The target was an ABM domain-containing protein from Archaea, possibly just one domain of it: MVFATRSYSICSNNVGRRNDFSLNVIQEVIIVKSKKLYWMETVVCSARKGVDARLERMLEARQEMRRRCEGCIRAWVSRSIDNQPMFLLQAIYESEDAWRESSKKVSEELDSRDGGIETLLGGPPLVGIFGLDPKNLNLKGH

The starting design was a 65-residue minibinder: MLNMEMVAKNEKEAKKWAKMYVPAAKIMMQDPNLKAKITKKRSKDGERYYEVRAPNVRIRIFIAR

Predicted complex (target, then binder):
Amino acid sequence: MVFATRSYSICSNNVGRRNDFSLNVIQEVIIVKSKKLYWMETVVCSARKGVDARLERMLEARQEMRRRCEGCIRAWVSRSIDNQPMFLLQAIYESEDAWRESSKKVSEELDSRDGGIETLLGGPPLVGIFGLDPKNLNLKGH
Amino acid sequence: MLNMEMVAKNEKEAKKWAKMYVPAAKIMMQDPNLKAKITKKRSKDGERYYEVRAPNVRIRIFIAR
């Protein structure tokens, strides 16, 4: 059995002199033994001083939109319980295509309306994409 | 493995981001005891960058010219 671990590169995109938080390619999901993995995106955002509540509301709106996208199974935001102004965003998709389409819709429909979250962040978010065994979605109560 | 590269506008910003990424990496990896180190390095092309390194984590923050 081989479980996929992922690395990816996020670079500031210099095309047209614009910043883009869109996640570029997640390159390695190793699928062995015919199992298909769900695509789990995990993002850690750090808020600038004084904008925690505003950032949280904007992040919640984004996850709500993701939940409405086809192929998105779950999406949510958690706040760090320590003194750090940090948020953990997690979303689970049936496929890479679902992840890409949801990310595009969020960018096109929310970032254009509210200016995006970039100005509220202390720096670029950390983004990780992971393979998730569907059975792990039902650990509790079962 | 978390492997990220980015560009900060100057060294002050790069160092600030590197410091921010230590606790952020602990959250991402779900390991509050993650031992992350910040080092200043130079690429083979002479580009300066800060690297945040831990088990399964490598974040490189290059400094714009």

The site was a patch of strands and the loops beside them. The target's Val44, Met86, Leu88, Leu126, Val127 and Phe130 offered a largely hydrophobic surface, bordered by a loop running through Gly122, Gly123, Pro124 and Pro125. The binder met it with its first helix and parts of its first and fourth strands.

All structures and binding effects described here were predicted by computer, not measured in a laboratory. Each variant was built on the working design, the best one up to that point, and compared with it.

## Variant 1: A24V

With A24V, predicted binding was far poorer. Ala24, in the binder's first helix, had rested against the target's Met86 and Leu126, and the variant could not be placed on the target with confidence. Valine is bulkier, branches close to the backbone and suits helices less well, so crowding or strain was a plausible cause. Alanine stayed.

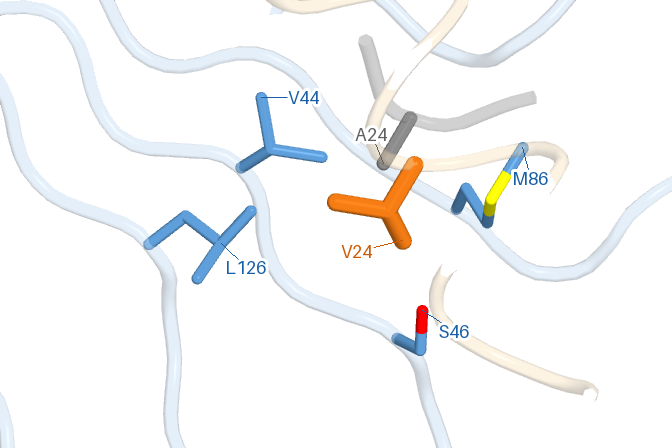
A24V beside the target's Val44, Ser46, Met86 and Leu126, with the old side chain in gray, the new one in orange and target residues in blue. Throughout, dashed lines are the polar contacts of just the one model drawn; the text goes by what most predictions agree on, which may be fewer bonds.

## Variant 2: P23L

P23L came out weaker than the working design in predicted binding. The binder's Pro23 had sat against the target's Gln84 and Met86, but no dependable complex emerged with leucine. Proline's compact ring may have fitted this spot or shaped the helix in a way a longer, flexible side chain could not. The replacement was dropped.

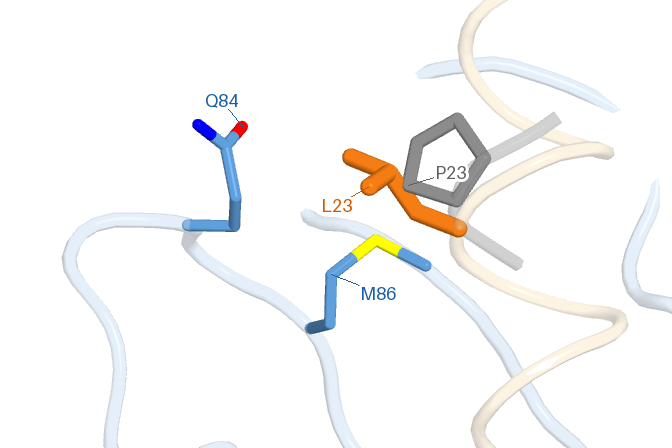
P23L with the target's Gln84 and Met86.

## Variant 3: L2M

In the L2M variant, modelled recognition of the target was intact. Leu2, on the binder's first strand, had only grazed the target's Leu126 and Val127, and methionine grazed Val127. Exchanging similar hydrophobic side chains at the fringe apparently mattered little, and leucine was kept.

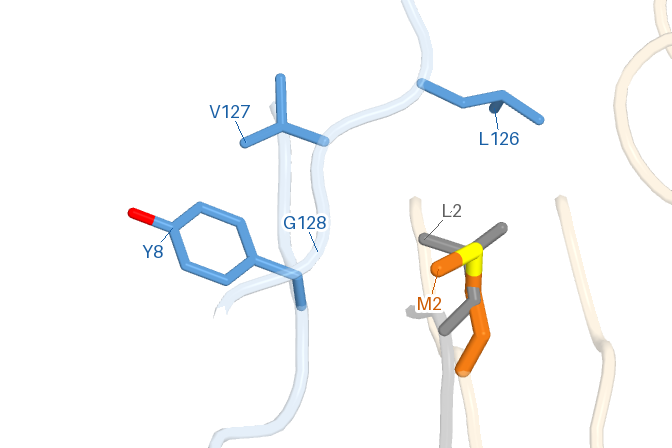
L2M near the target's Tyr8, Leu126, Val127 and Gly128.

## Variant 4: N3Y/E5M/M20S

According to the structural model, N3Y/E5M/M20S sharply decreased binding. On the binder's first strand, Asn3 had brushed the target's Ser7, Tyr8 and Ser9, while Glu5 had no lasting contact. Met20, in the helix, had lain across the target's Ser46, Gly122 and Gly123. The variant's position was uncertain. Losing methionine's reach was a reasonable suspect, but the three effects could not be separated, and none of the replacements was kept.

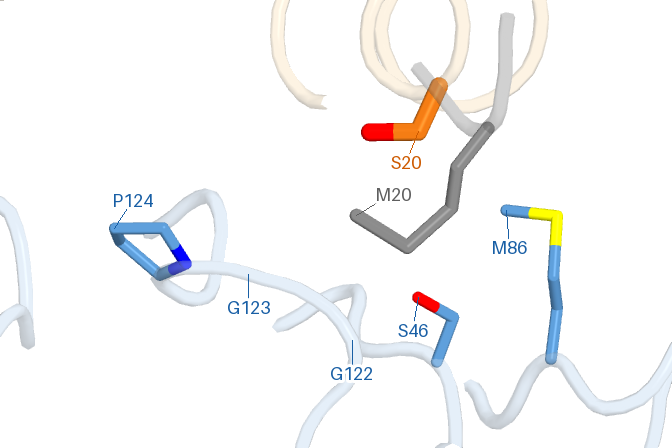
M20S with the target's Ser46, Met86, Gly122, Gly123 and Pro124.

## Variant 5: K16M/V22K/M28L

When K16M/V22K/M28L was introduced, predicted binding declined steeply. All three positions lay in the binder's first helix. Lys16 had been near the target's Arg48, a like charge, and Val22 had made no consistent contact. Met28 had spanned the target's Thr42, Val44, Leu126, Val127, Gly128 and Phe130. Any benefit from removing the repulsion was hidden in a variant with no reliable placement, and the set was discarded.

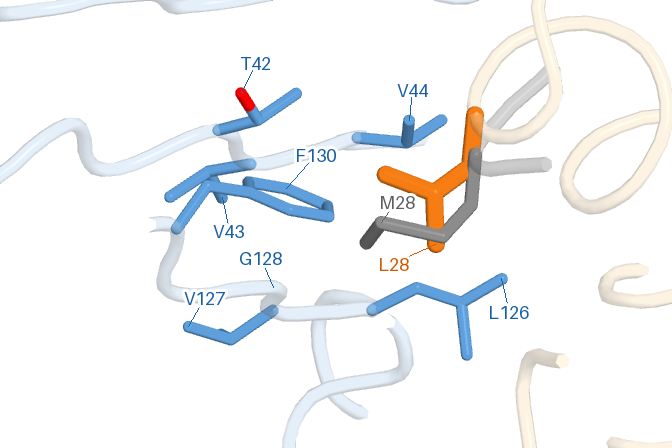
M28L among the target's Thr42, Val43, Val44, Leu126, Val127, Gly128 and Phe130.

## Variant 6: Y21F

Making Y21F left the expected binding far poorer. Tyr21, in the binder's helix, had packed against the target's Pro124 and Leu126 and hydrogen-bonded to the backbone of Pro124. Phenylalanine keeps the ring and lacks only the hydroxyl, yet the model could no longer settle on a binding arrangement. This suggested that the hydrogen bond helped anchor the helix. Tyrosine stayed.

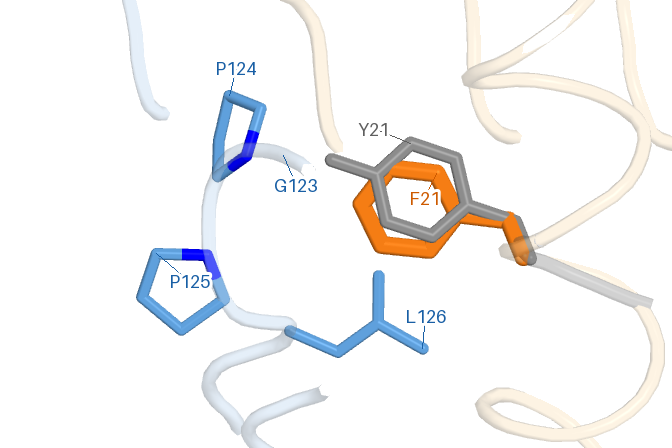
Y21F, laid onto the earlier design's pose, with the target's Gly123, Pro124, Pro125 and Leu126.

## Variant 7: M28L

With M28L alone, computed binding came out weaker. Leucine kept the helix in contact with the target's Thr42, Val44 and Leu126, but gave up Val127, Gly128 and Phe130. It was probably too short to cover the patch as methionine had, and it was not adopted. The loss was smaller than in variant 5, hinting that K16M or V22K had added to the cost there.

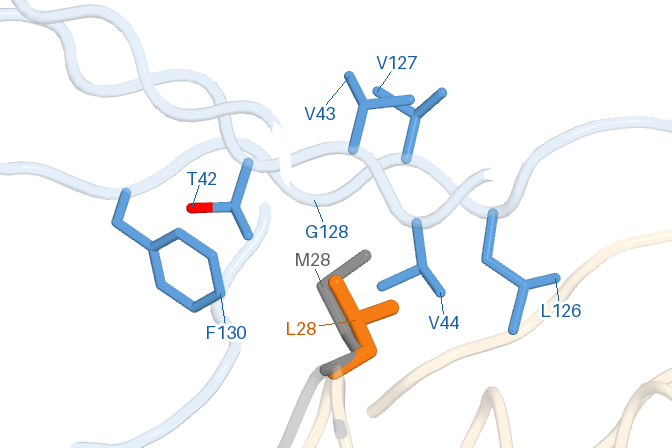
M28L on its own, with the target's Thr42, Val43, Val44, Leu126, Val127, Gly128 and Phe130.

## Variant 8: M4F

In the M4F variant, predicted recognition of the target was better. Both side chains at this first-strand position packed against the target's Leu126. The binder shifted, and its Ala24 lost touch with Leu126, so the contacts alone did not explain the gain. A broad, rigid ring may simply have covered the leucine better than a flexible chain. M4F entered the working design.

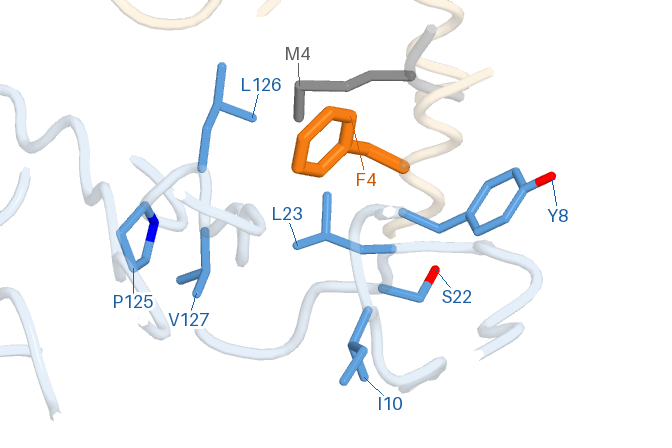
M4F with the target's Tyr8, Ile10, Ser22, Leu23, Pro125, Leu126 and Val127.

## Variant 9: M28F

According to the model, M28F increased binding. In the shifted working design, the binder's Met28 had reached the target's Thr42, Val44, Leu126 and Val127. After a further shift, phenylalanine held all of these and extended to Gly128 and Phe130. Together with the leucine result, this suggested that the position rewarded broad hydrophobic coverage. Phe28 was carried forward alongside Phe4.

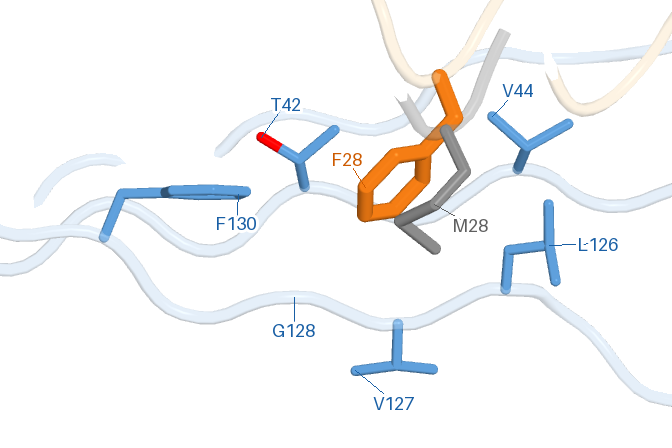
M28F against the target's Thr42, Val44, Leu126, Val127, Gly128 and Phe130.

## Variant 10: L2E/F4Q/M20T

When L2E/F4Q/M20T went into the working design, predicted binding fell a long way. The binder moved, and its position 2 went from packing on the target's Thr5 to skimming Leu23 and Phe130. Gln4 still met Leu126 and added a hydrogen bond to the backbone of Val127. Thr20 lay against Met86, away from methionine's partners Ser46, Gly122 and Gly123. Making all three side chains polar probably cost more packing than the bond repaid, though no single replacement could be blamed. All were dropped.

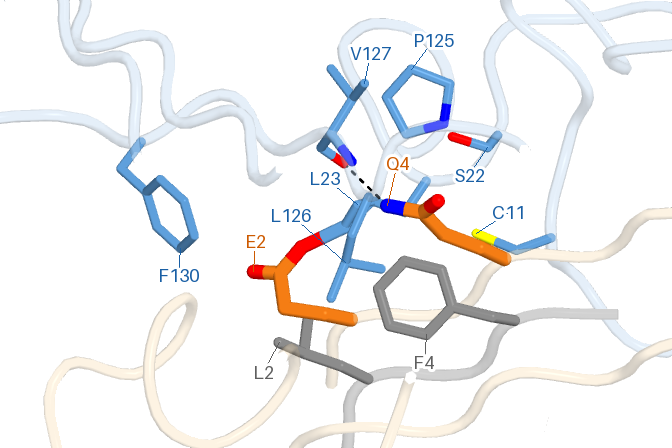
F4Q and L2E with the target's Cys11, Ser22, Leu23, Pro125, Leu126, Val127 and Phe130.

## Variant 11: F4Y

F4Y made the expected binding much poorer. Tyrosine kept the contact with the target's Leu126, added packing on Thr5 and hydrogen-bonded to the backbone of Val127. However, the binder shifted, and Ile59 on its fourth strand came away from Leu126. Accommodating the hydroxyl may have pulled the binder out of a better overall fit. Phe4 remained.

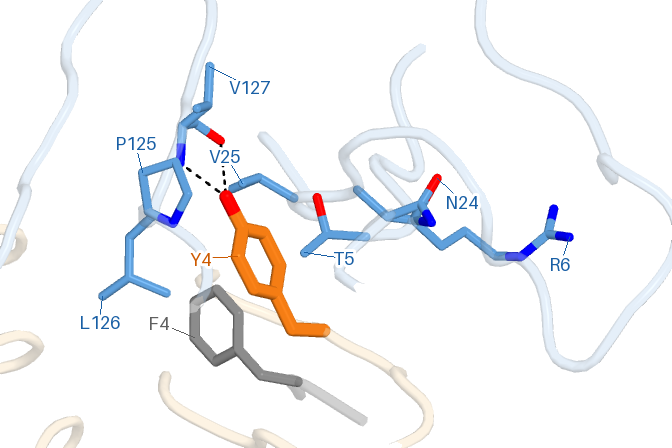
F4Y with the target's Thr5, Arg6, Asn24, Val25, Pro125, Leu126 and Val127.

## Variant 12: Y21K/I27V/F28R

With Y21K/I27V/F28R, predicted binding came out far weaker. The binder's Tyr21 had bonded to the target's Pro124 backbone, Ile27 had packed on Val44, Met86 and Leu88, and Phe28 had covered the patch from Thr42 to Phe130. The variant had no trustworthy placement. Two charged side chains and a shortened one seemed a poor match for this hydrophobic surface, although their separate costs were unknown. The working design was unchanged.

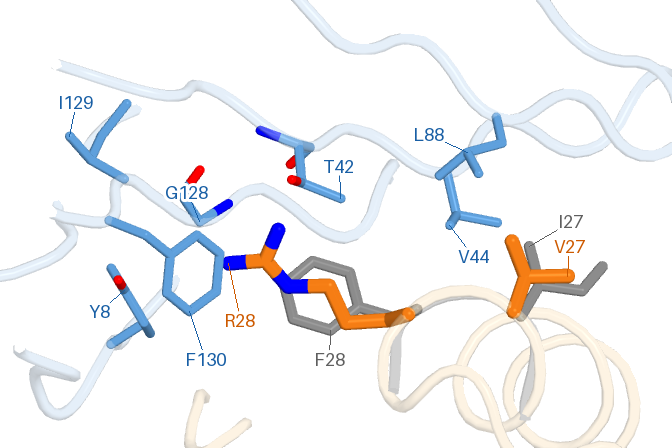
F28R and I27V, laid onto the earlier design's pose, with the target's Tyr8, Thr42, Val44, Leu88, Gly128, Ile129 and Phe130.

## Variant 13: M1N

In the M1N variant, computed recognition was essentially unchanged. Neither side chain at the binder's N-terminus kept a steady hold on the target, which probably explained the indifference. Methionine was retained.

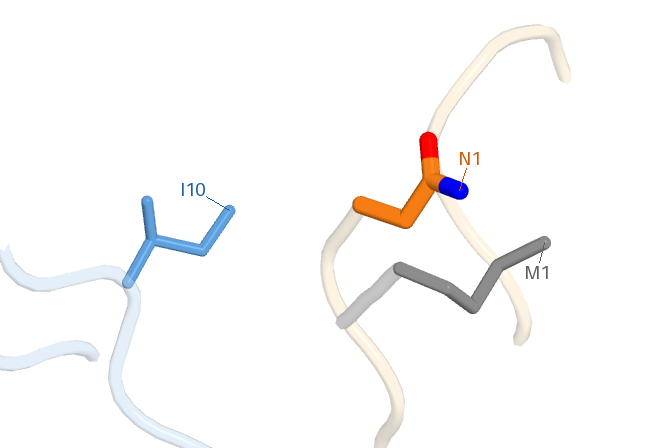
M1N near the target's Ile10.

## Variant 14: W17I/M20Q/A24W

The model indicated that W17I/M20Q/A24W greatly decreased binding. The binder's Trp17 had hydrogen-bonded to the backbone of the target's Gly122 and packed on Gly123 and Pro124. Met20 had covered Ser46, Gly122 and Gly123, and Ala24 had touched Met86. No convincing complex was found. Isoleucine cannot make tryptophan's side-chain bond, glutamine is more polar than methionine, and tryptophan might overfill a spot where even valine had fared badly. Any of these could have contributed, and the set was rejected.

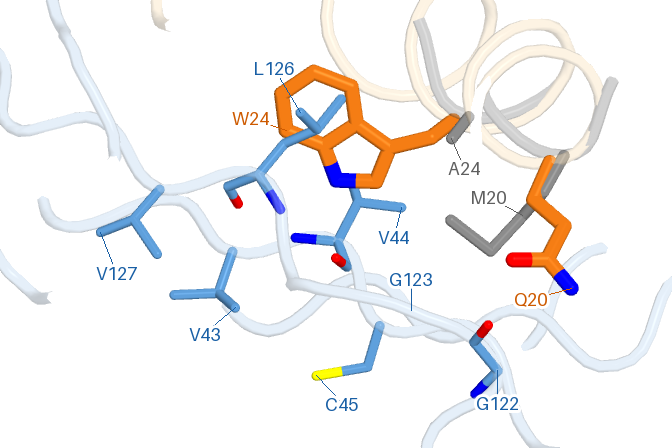
A24W and M20Q, laid onto the earlier design's pose, with the target's Val43, Val44, Cys45, Gly122, Gly123, Leu126 and Val127.

## Variant 15: N3E

When N3E was introduced, predicted binding held steady. The binder shifted, and glutamate lost asparagine's glancing contacts with the target's Ser7, Tyr8 and Ser9. Those contacts had apparently been worth little. With nothing gained, Asn3 stayed.

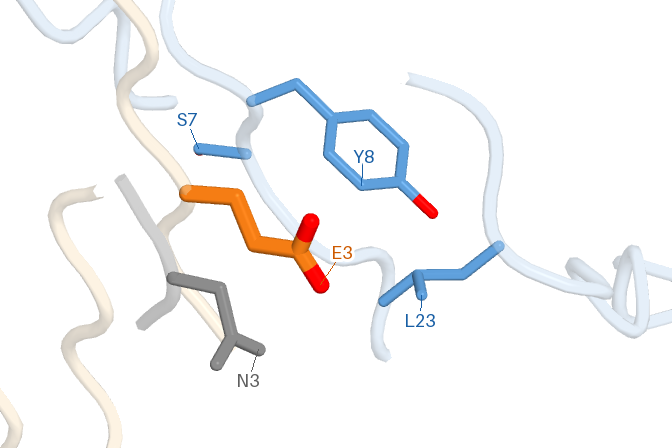
N3E near the target's Ser7, Tyr8 and Leu23.

## Variant 16: F4G

Making F4G left modelled binding far poorer. The binder's Phe4 had packed on the target's Leu126, whereas glycine only just reached Leu23. The binder moved, and its Ile59 also left Leu126, as it had with tyrosine. The ring seemed to help seat the binder as well as supply contact, and glycine may also have loosened the strand. Phenylalanine was kept.

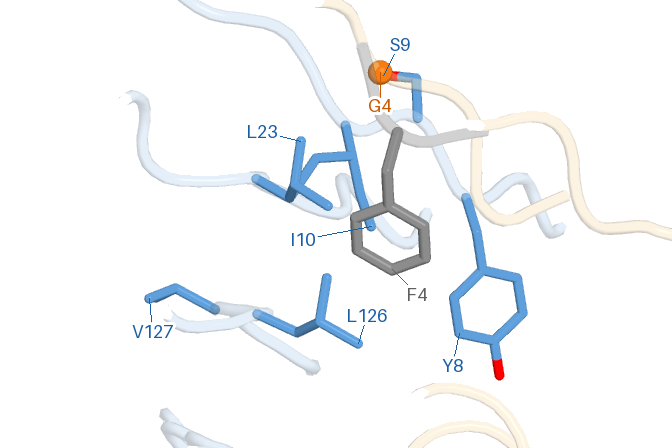
F4G with the target's Tyr8, Ser9, Ile10, Leu23, Leu126 and Val127.

## Variant 17: M6F/N10S/I61V

With M6F/N10S/I61V, predicted binding came out stronger. Met6, on the binder's first strand, had packed on the target's Pro124, and phenylalanine reached Leu126 as well. Position 10, in a loop, and position 61, on the fourth strand, had no stable target contact before or after. The new ring was the most visible explanation, but it was never tested alone, and the other replacements could have acted through the binder's fold. All three joined the working design.

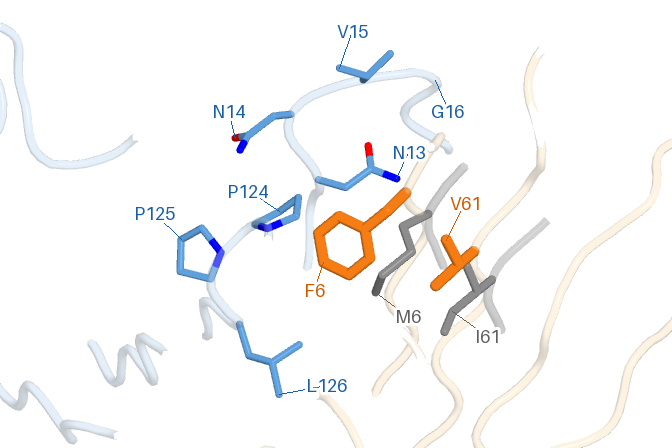
M6F and I61V with the target's Asn13, Asn14, Val15, Gly16, Pro124, Pro125 and Leu126.

## Variant 18: F4W/M20L/A24G

In the F4W/M20L/A24G variant, predicted recognition was about as good as before. The binder shifted, and its Trp4 kept the target's Leu126, lost Cys11 and hydrogen-bonded to the backbone of Val127. Leu20 kept Ser46 and Gly122 but lost Gly123. Gly24 traded alanine's packing on Met86 for faint contact with Val44, Met86 and Leu126. Each replacement may have been tolerated, or gains and losses may have cancelled. None was adopted.

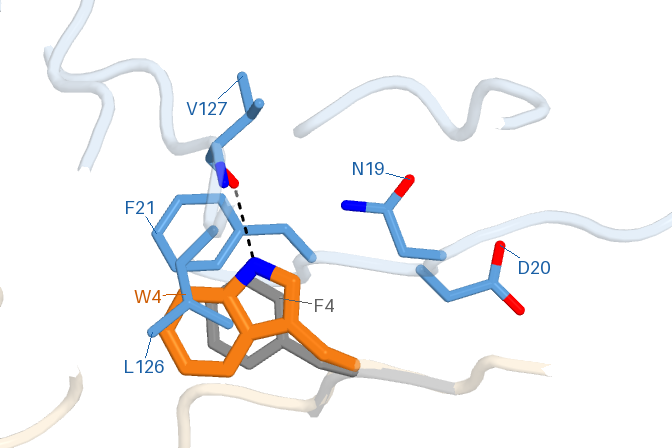
F4W, with the old binder laid onto the new pose, beside the target's Asn19, Asp20, Phe21, Leu126 and Val127.

## The final design

The best design was variant 17, carrying M4F/M6F/N10S/M28F/I61V: MLNFEFVAKSEKEAKKWAKMYVPAAKIFMQDPNLKAKITKKRSKDGERYYEVRAPNVRIRVFIAR

Its predicted binding was far better than that of the starting design, and its interface was modelled with confidence. Three methionines had become phenylalanines, all touching the target's Leu126.

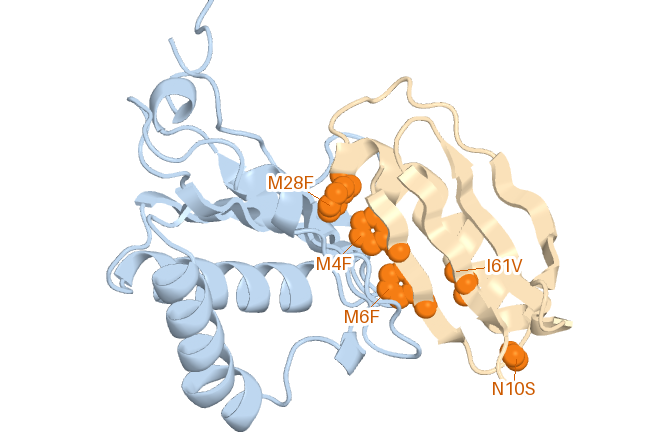
The final complex, with the target in pale blue, the binder in pale orange and side chains that differ from the start as orange spheres.

## What this target wants

The predictions favored broad hydrophobic coverage around the target's Leu126. Phenylalanine was the best residue tested alone at binder positions 4 and 28, and it appeared at position 6 in a successful combination. The binder's Ile59 also packed on Leu126 and Ile27 covered Val44, Met86 and Leu88, while Leu2 and Val7 added contacts with Phe130 and Val15.

Along the target's loop, the predictions favored keeping Tyr21, with its hydroxyl bonded to the Pro124 backbone. Trp17, bonded to Gly122, and a hydrophobic residue at position 20 also looked worth keeping, though both were changed only in combinations. Facing the target's Met86, compact side chains were preferred, with proline at binder position 23 and alanine at 24. Positions 1 to 3 tolerated the single replacements tried.

The predictions argued against adding bulk at positions 23 and 24, using glycine or tyrosine at 4, shortening the side chain at 28, or placing several polar or charged residues on the hydrophobic face. A new hydrogen bond was not enough by itself: glutamine, tyrosine and tryptophan at position 4 each bonded to the target's Val127, and none of those variants improved predicted binding.